# Mutating a nanobody against 7,8-dihydroneopterin aldolase

The target is 7,8-dihydroneopterin aldolase from Piscirickettsiaceae.

Target sequence: MDWIHIEGIRAQCVIGVHDWEKQSPQPIEIDLNLGCDLSAAGQSDDLTQTLDYKAITDDVLAWAQASRFELIETLAETLCQQLLDRYPLAQSVKMKLMKPHAVPYVGNVGLSIERHRGE

Starting nanobody, numbered sequentially along the chain: QVQLVESGGGLVQAGGSLRLSCAASGSLSDFSAKGWYRQAPGKQRELVAVIGVLDFAYYADSVEGRSTISSDNAKNTVYLQLSSLKPEDTAVYYCNAKELDDDTGLLIDDYWGQGTQVTVSS

Structure prediction before any mutation:
Amino acid sequence: MDWIHIEGIRAQCVIGVHDWEKQSPQPIEIDLNLGCDLSAAGQSDDLTQTLDYKAITDDVLAWAQASRFELIETLAETLCQQLLDRYPLAQSVKMKLMKPHAVPYVGNVGLSIERHRGE
Amino acid sequence: QVQLVESGGGLVQAGGSLRLSCAASGSLSDFSAKGWYRQAPGKQRELVAVIGVLDFAYYADSVEGRSTISSDNAKNTVYLQLSSLKPEDTAVYYCNAKELDDDTGLLIDDYWGQGTQVTVSS
């Protein structure tokens, strides 16, 4: 299983349980690892044989900015499922999603999840 | 099924401005996100600007400070104002709208226009 890394995605997102969180976006940070077989692309130099990491990044940004979940667990689950649905070459998605302003005096709070095609 | 039709593209000199319009055949209030992408020859499609939840606007770094996205839900139209145009802004510009399920957040539909050409000469 080969992996594409997309690290440091920064989005503005309406996310949280508190009323003030529901009234304006806050920053979130996303790291992605997308599992797929990259051997065909490496041998052919053909963009159609690999994952389009720029398109993936743009989709994640747009999806996060369209969402208004209360839980980061729900947002992360939804983003991973959307990636597997949109990008058939992706066999696995690992996502780290951080909410750096969630808790005063804490530098960063978040989660990591992993989802596989066929689950 | 919603159709999106772009207009306002054309040839413009560097330093100039354009306003792109995207007319929707249905209600724009049904979409969780609406905005603009562009694709230059030989390059991948990229996000330019999007209006998301609560009408919050997001801009790609390449156009931040030079662009304004807005919508008029009464006219079912999304606008992109581009200023200080550069030759690297030359691309086909596509309108996009995303309908997400409010409960699950899954994509119900993802709609694209046919595109409008913007060409910036220097």

Every structure and binding outcome here comes from computation rather than experiment.

## Round 1: D110P

The nanobody's Asp110, in CDR3, forms a salt bridge with the target's helical Arg86. Binding-wise, the D110P variant is predicted to be impaired, so the parent stays. The model cannot place this variant reliably. Proline has no charge to offer arginine, which probably explains the loss.

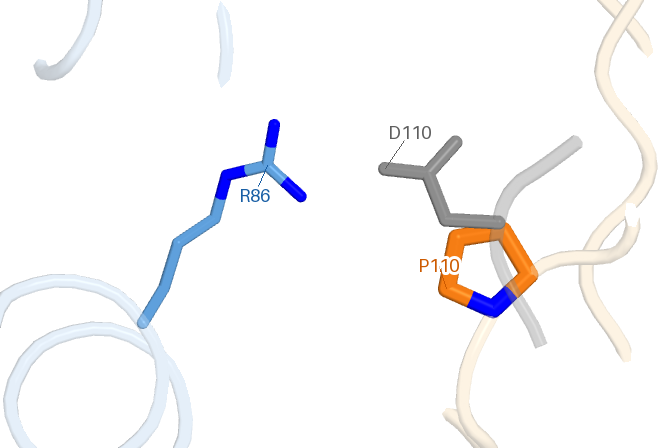
D110P beside the target's Arg86, with the old side chain gray, the new one orange and target residues blue. Each close-up shows one of several predicted models, with close polar atoms joined by dashes; the text counts only contacts that most of the models share.

## Round 2: K98L

Lys98, in CDR3, lies against the target's Ala62 and Trp63, close to the like-charged Arg86. With K98L, the predicted verdict is a large improvement, and this variant becomes the parent. Leucine keeps the Ala62 contact, while the nanobody's Val53 reaches target Val14 and its Phe56 gains a backbone hydrogen bond to Gln65. A neutral side chain likely suits this nonpolar patch and relieves the repulsion.

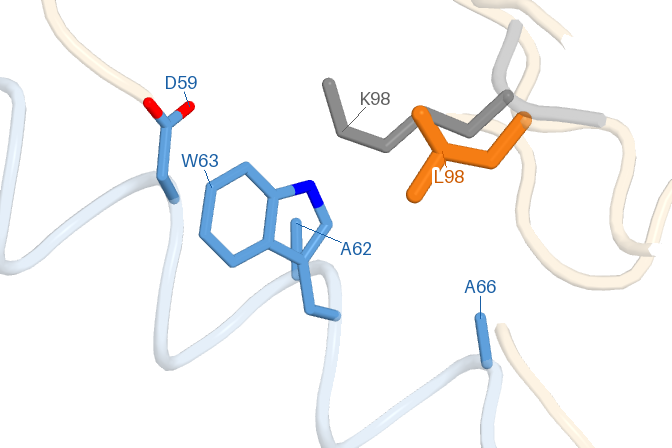
K98L with the target's Asp59, Ala62, Trp63 and Ala66.

## Round 3: L100I and L107F

In CDR3, Leu100 rests on the target's Ala66, and Leu107 grazes Trp63, Gln82 and Arg86. The pair seems to hurt predicted binding badly and is dropped. Ile100 only brushes Ala66, while Phe107 presses on the target's Trp63, Thr78 and Gln82. Added contact need not mean a better fit, though neither mutation can be blamed individually.

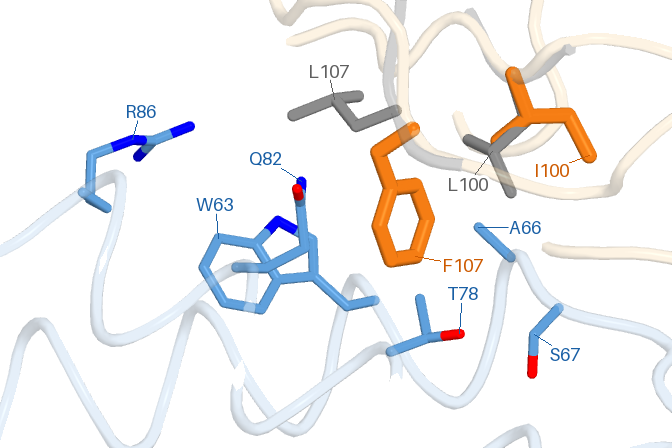
L100I and L107F with target residues including Trp63, Ala66, Thr78 and Gln82.

## Round 4: A33D and D110S

Ala33, in CDR1, sits against the target's Ala66, and Asp110 still pairs with its Arg86. The double variant is predicted to bind far worse and is discarded. It has no dependable pose. Either a charge against the nonpolar Ala66 or the loss of the salt bridge could be responsible.

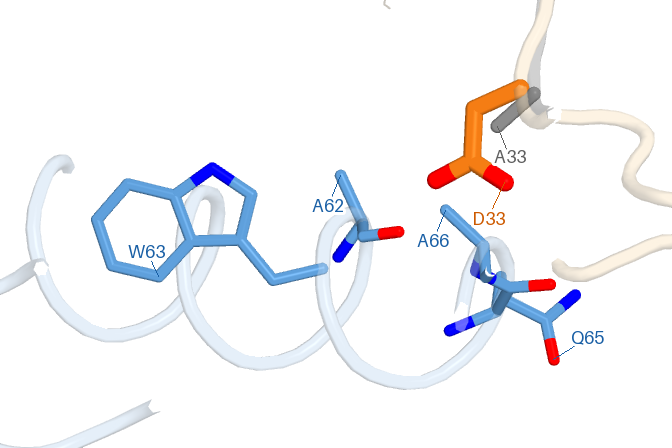
A33D, laid onto the parent's pose, with the target's Ala62, Trp63, Gln65 and Ala66.

## Round 5: V53P

Val53, in CDR2, contacts the target's Val14, Ala66, Ser67 and Arg68, and makes a backbone-to-backbone hydrogen bond with Gln65. Introducing V53P brings a large predicted impairment, so valine stays. No trustworthy pose emerges. Proline lacks an amide hydrogen and restricts the backbone, so it may disrupt that bond or the loop's shape.

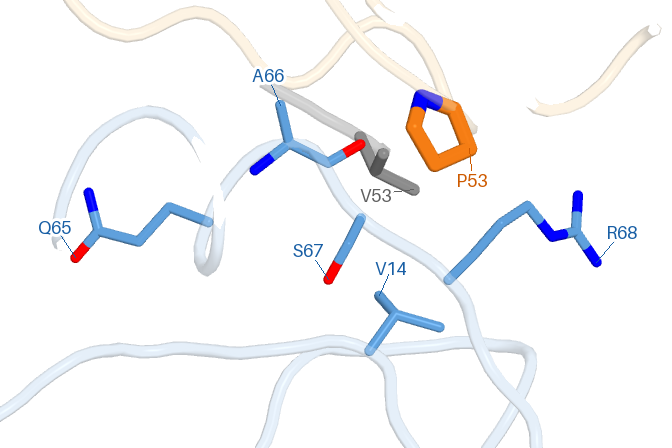
V53P with the target's Val14, Gln65, Ala66, Ser67 and Arg68.

## Round 6: Y58W and L100T

Tyr58, in CDR2, leans on the target's Leu61, and Leu100 on its Ala66. Together the mutations appear to help predicted binding, and both are carried forward. Trp58 covers Leu61 and Gln65, while Thr100 scarcely meets Ala66. The nanobody's Leu98 adds contacts with target Trp63 and Ala66, and its Leu107 gains a backbone hydrogen bond to Gln82. The broader ring plausibly fits the helix face better, but the credit belongs to the pair.

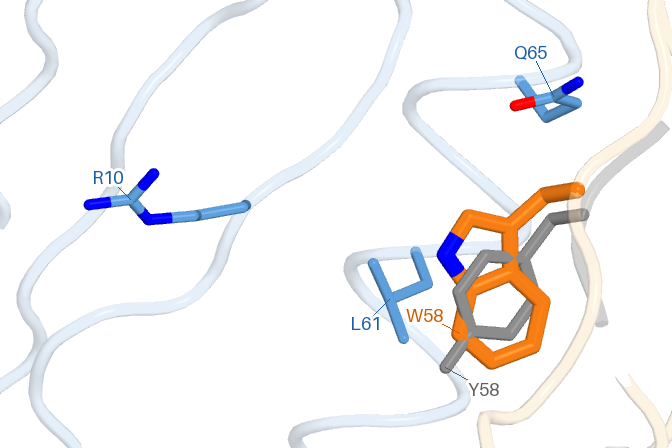
Y58W with the target's Arg10, Leu61 and Gln65.

## Round 7: L54W

Leu54, in CDR2, nestles among the target's Val14, Gln23 and Ser24. Modelled binding is impaired in the L54W variant, and leucine is retained. Tryptophan keeps Gln23 and hydrogen-bonds to the backbone of target Lys22, but gives up Val14 and Ser24. The nanobody's Leu98 also loses Ala66. The rigid ring probably fits this spot less snugly.

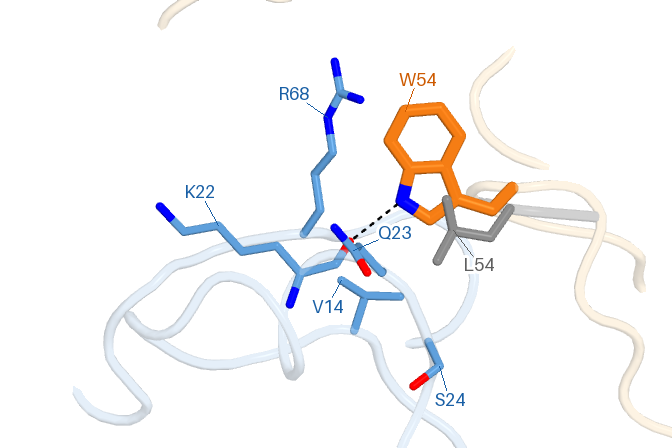
L54W with the target's Val14, Lys22, Gln23, Ser24 and Arg68.

## Round 8: G52K and L54F

In CDR2, Gly52 just skims the target's Gln65, and Leu54 holds its contacts with Val14, Gln23 and Ser24. With both replaced, the prediction is a severe impairment, so the parent stands. The variant cannot be positioned with confidence. A long, charged lysine may crowd the space glycine leaves, and phenylalanine may share tryptophan's poor fit, but their effects cannot be separated.

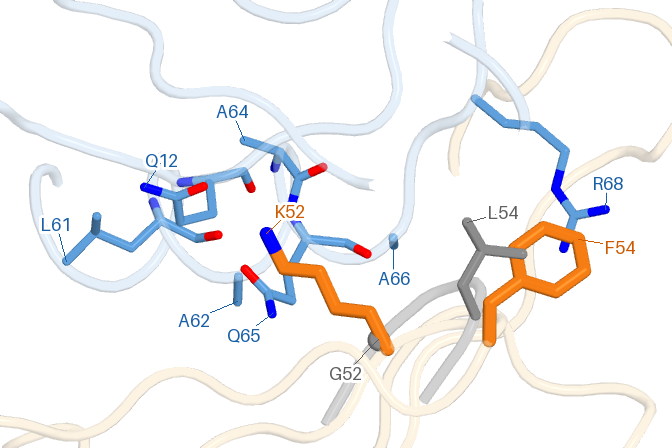
G52K and L54F, laid onto the parent's pose, with target residues including Gln12, Gln65, Ala66 and Arg68.

## Round 9: A33S and T100A

The nanobody's Ala33 rests on the target's Ala66, which Thr100 touches only lightly. This combination looks harmful to predicted binding and is not kept. Ser33 still meets Ala66, Ala100 makes no lasting contact, and the nanobody's Val50 loses target Gln65. Added polarity at 33 or reduced bulk at 100 might loosen the fit.

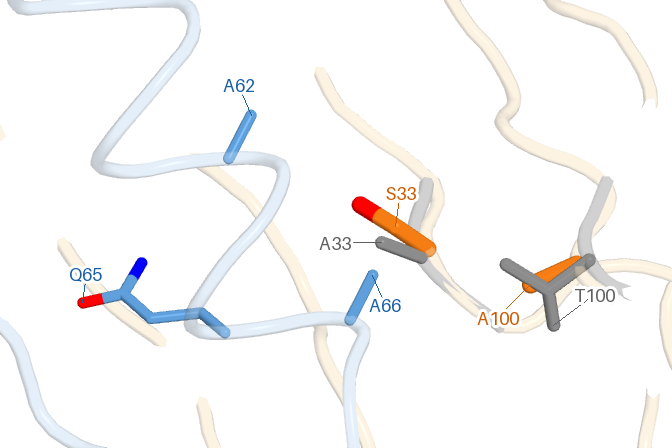
A33S and T100A with the target's Ala62, Gln65 and Ala66.

## Round 10: V50M

Val50, in CDR2, contacts the target's Gln65. Binding-wise, the V50M variant is predicted to be improved, and it becomes the parent. Methionine keeps Gln65 and extends to Ala62, although the nanobody's Leu98 loses Trp63. The longer, flexible side chain likely fills space along the helix that valine cannot reach.

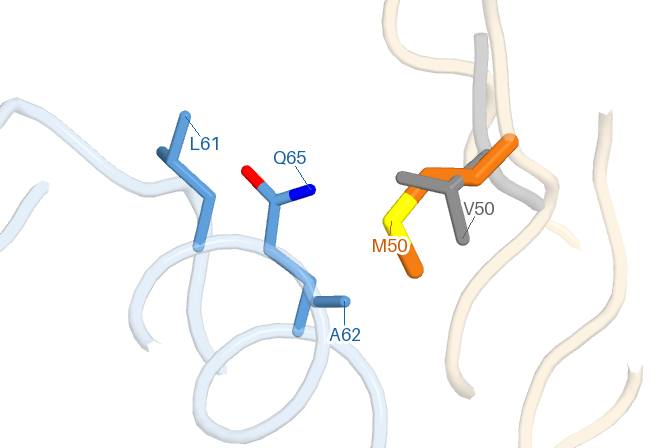
V50M with the target's Leu61, Ala62 and Gln65.

## Round 11: L107R

Leu107, in CDR3, now lies on the target's Trp63 and Gln82. If L107R is introduced, the predicted verdict is essentially no change, so the parent stays. Arginine only grazes target Thr78 and Gln82. The nanobody's Ile108 takes over, contacting Trp63 and making a backbone hydrogen bond to Gln82, while its Ser32 bonds to the backbone of Ala66. These gains may offset what leucine provided.

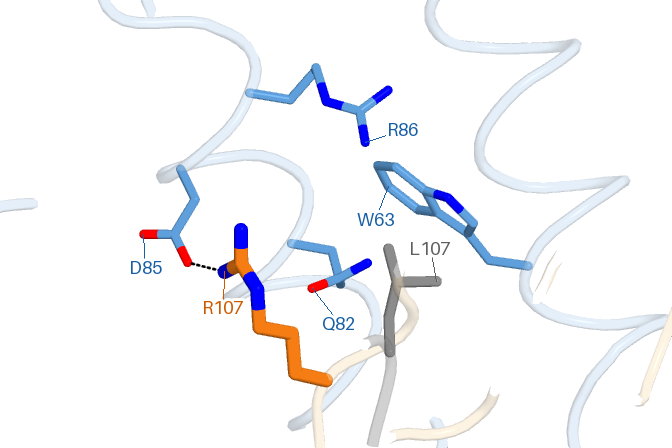
L107R with the target's Trp63, Gln82, Asp85 and Arg86.

## Round 12: A57P and L107R

Ala57, in CDR2, has no consistent contact with the target, whereas Leu107 meets Trp63 and Gln82. The pair seems neutral for predicted binding and is not adopted. Neither new residue engages the target steadily. The nanobody's Ile108 again appears to compensate, contacting Trp63 and Thr78 and making a backbone hydrogen bond to Gln82.

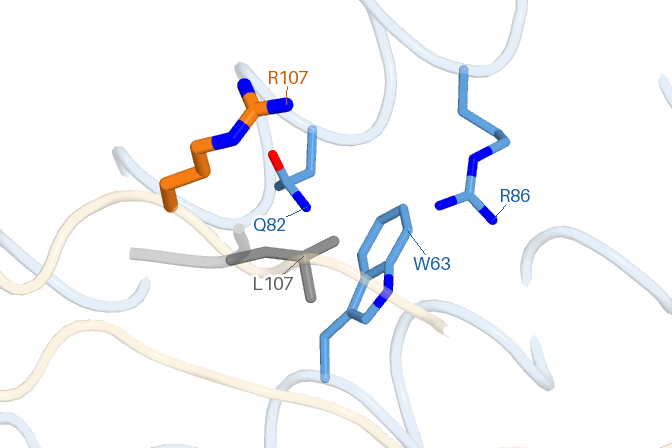
L107R with the target's Trp63, Gln82 and Arg86.

## Round 13: A57P

Here the nanobody's Ala57, which stays clear of the target, is mutated alone. Predicted binding is about the same, and alanine is kept. Pro57 also makes no regular contact, suggesting that this position lies outside the interface and tolerates a stiffer backbone.

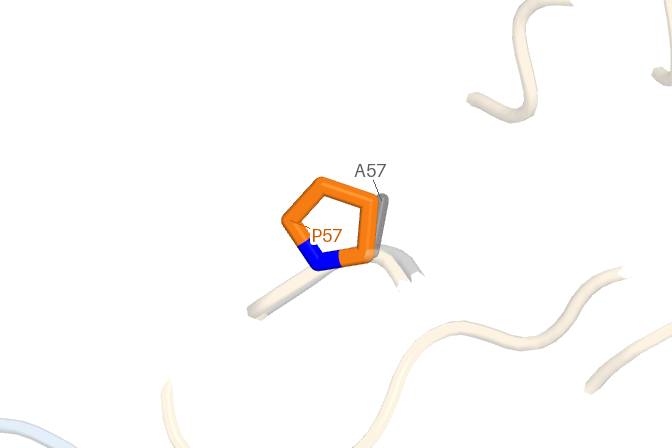
A57P, with no target residue close enough to be drawn.

## Round 14: W58Q

The nanobody's Trp58 covers the target's Leu61 and Gln65. With W58Q, the expected result is impaired binding, so tryptophan stays. Glutamine contacts and hydrogen-bonds to target Gln65 and Gln12, the latter through its backbone, but leaves Leu61. The nanobody's Met50 and Phe56 gain backbone hydrogen bonds to Gln65, while Met50 loses Ala62. The polar gains apparently fail to repay the lost nonpolar packing.

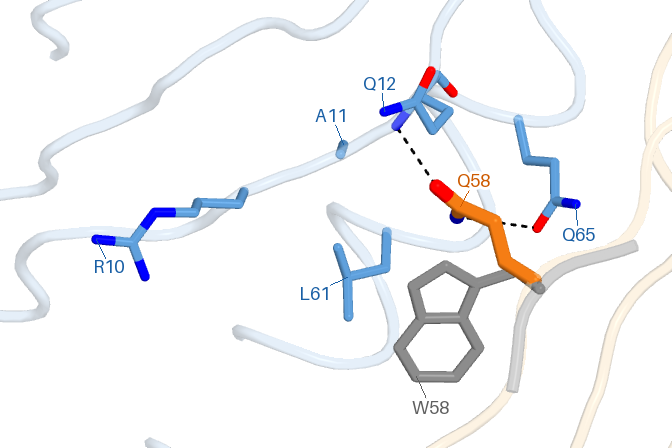
W58Q with the target's Arg10, Ala11, Gln12, Leu61 and Gln65.

## Round 15: F56Y

Phe56, in CDR2, sits against the target's Gln12 and Pro25. F56Y looks neutral for modelled binding, and the parent is unchanged. Tyrosine keeps Pro25 but not Gln12. The ring's contact with proline may be what matters, with the hydroxyl adding little.

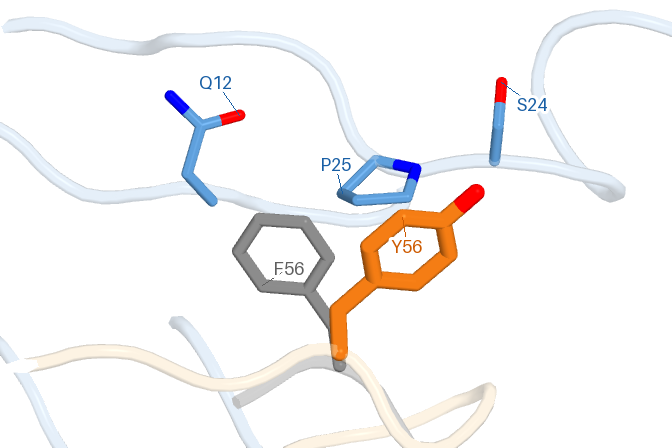
F56Y with the target's Gln12, Ser24 and Pro25.

## Round 16: G52L

The nanobody's Gly52 makes only glancing contact with the target's Gln65. The G52L variant is predicted to bind less well, so glycine remains. Leucine reaches target Gln12, Pro25 and Gln65, and Phe56 picks up Ser24. However, the nanobody's Val53 loses Ser67, Leu54 loses Ser24 and Phe56 loses Gln12. Bulk here probably displaces CDR2, as lysine may also have done.

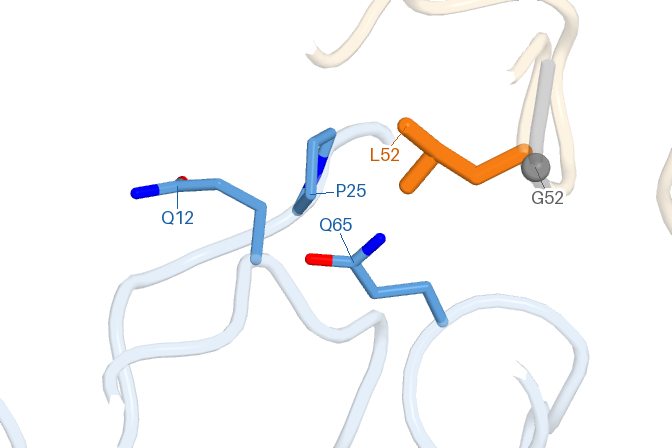
G52L with the target's Gln12, Pro25 and Gln65.

## The resulting design

The best design carries V50M, Y58W, K98L and L100T. It is predicted to bind far better than the starting nanobody, with a confidently modelled interface.

Its sequence: QVQLVESGGGLVQAGGSLRLSCAASGSLSDFSAKGWYRQAPGKQRELVAMIGVLDFAWYADSVEGRSTISSDNAKNTVYLQLSSLKPEDTAVYYCNALETDDDTGLLIDDYWGQGTQVTVSS

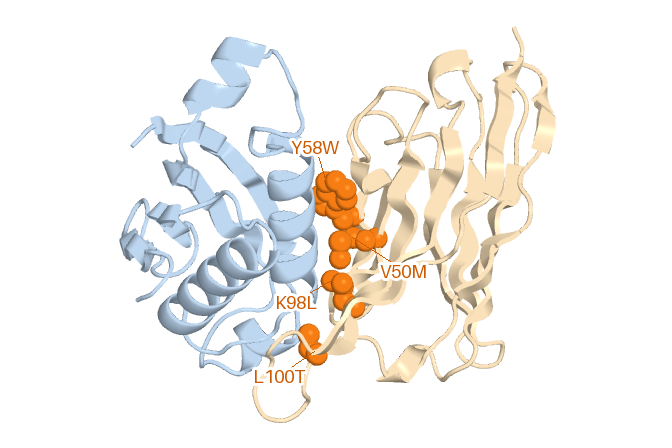
The whole complex, with the target pale blue, the nanobody pale orange and the mutated side chains as orange spheres.

## What this target wants from a binder

The predictions favor nonpolar coverage of the target helix carrying Leu61, Ala62, Gln65 and Ala66. On the nanobody, that means leucine rather than lysine at 98, methionine at 50 and a large aromatic at 58. Thr100 arrives together with Trp58, so its own value is unresolved.

They also favor keeping Asp110 opposite target Arg86, a small nonpolar Ala33 against Ala66, and CDR2's arrangement of Gly52, Val53 with its backbone bond to Gln65, and Leu54 beside Val14. The framework's Gln44 and Leu47 hydrogen-bond to target Asp52 and Asp58, respectively, but are untested. There is latitude for tyrosine at 56, proline at 57 and arginine at 107.

The models argue against proline at 53 or 110, bulk at 52, tryptophan at 54, and trading the aromatic packing at 58 for hydrogen bonds. Phenylalanine at 54 or 107, isoleucine or alanine at 100, and polar residues at 33 deserve caution, though each appears only alongside another mutation.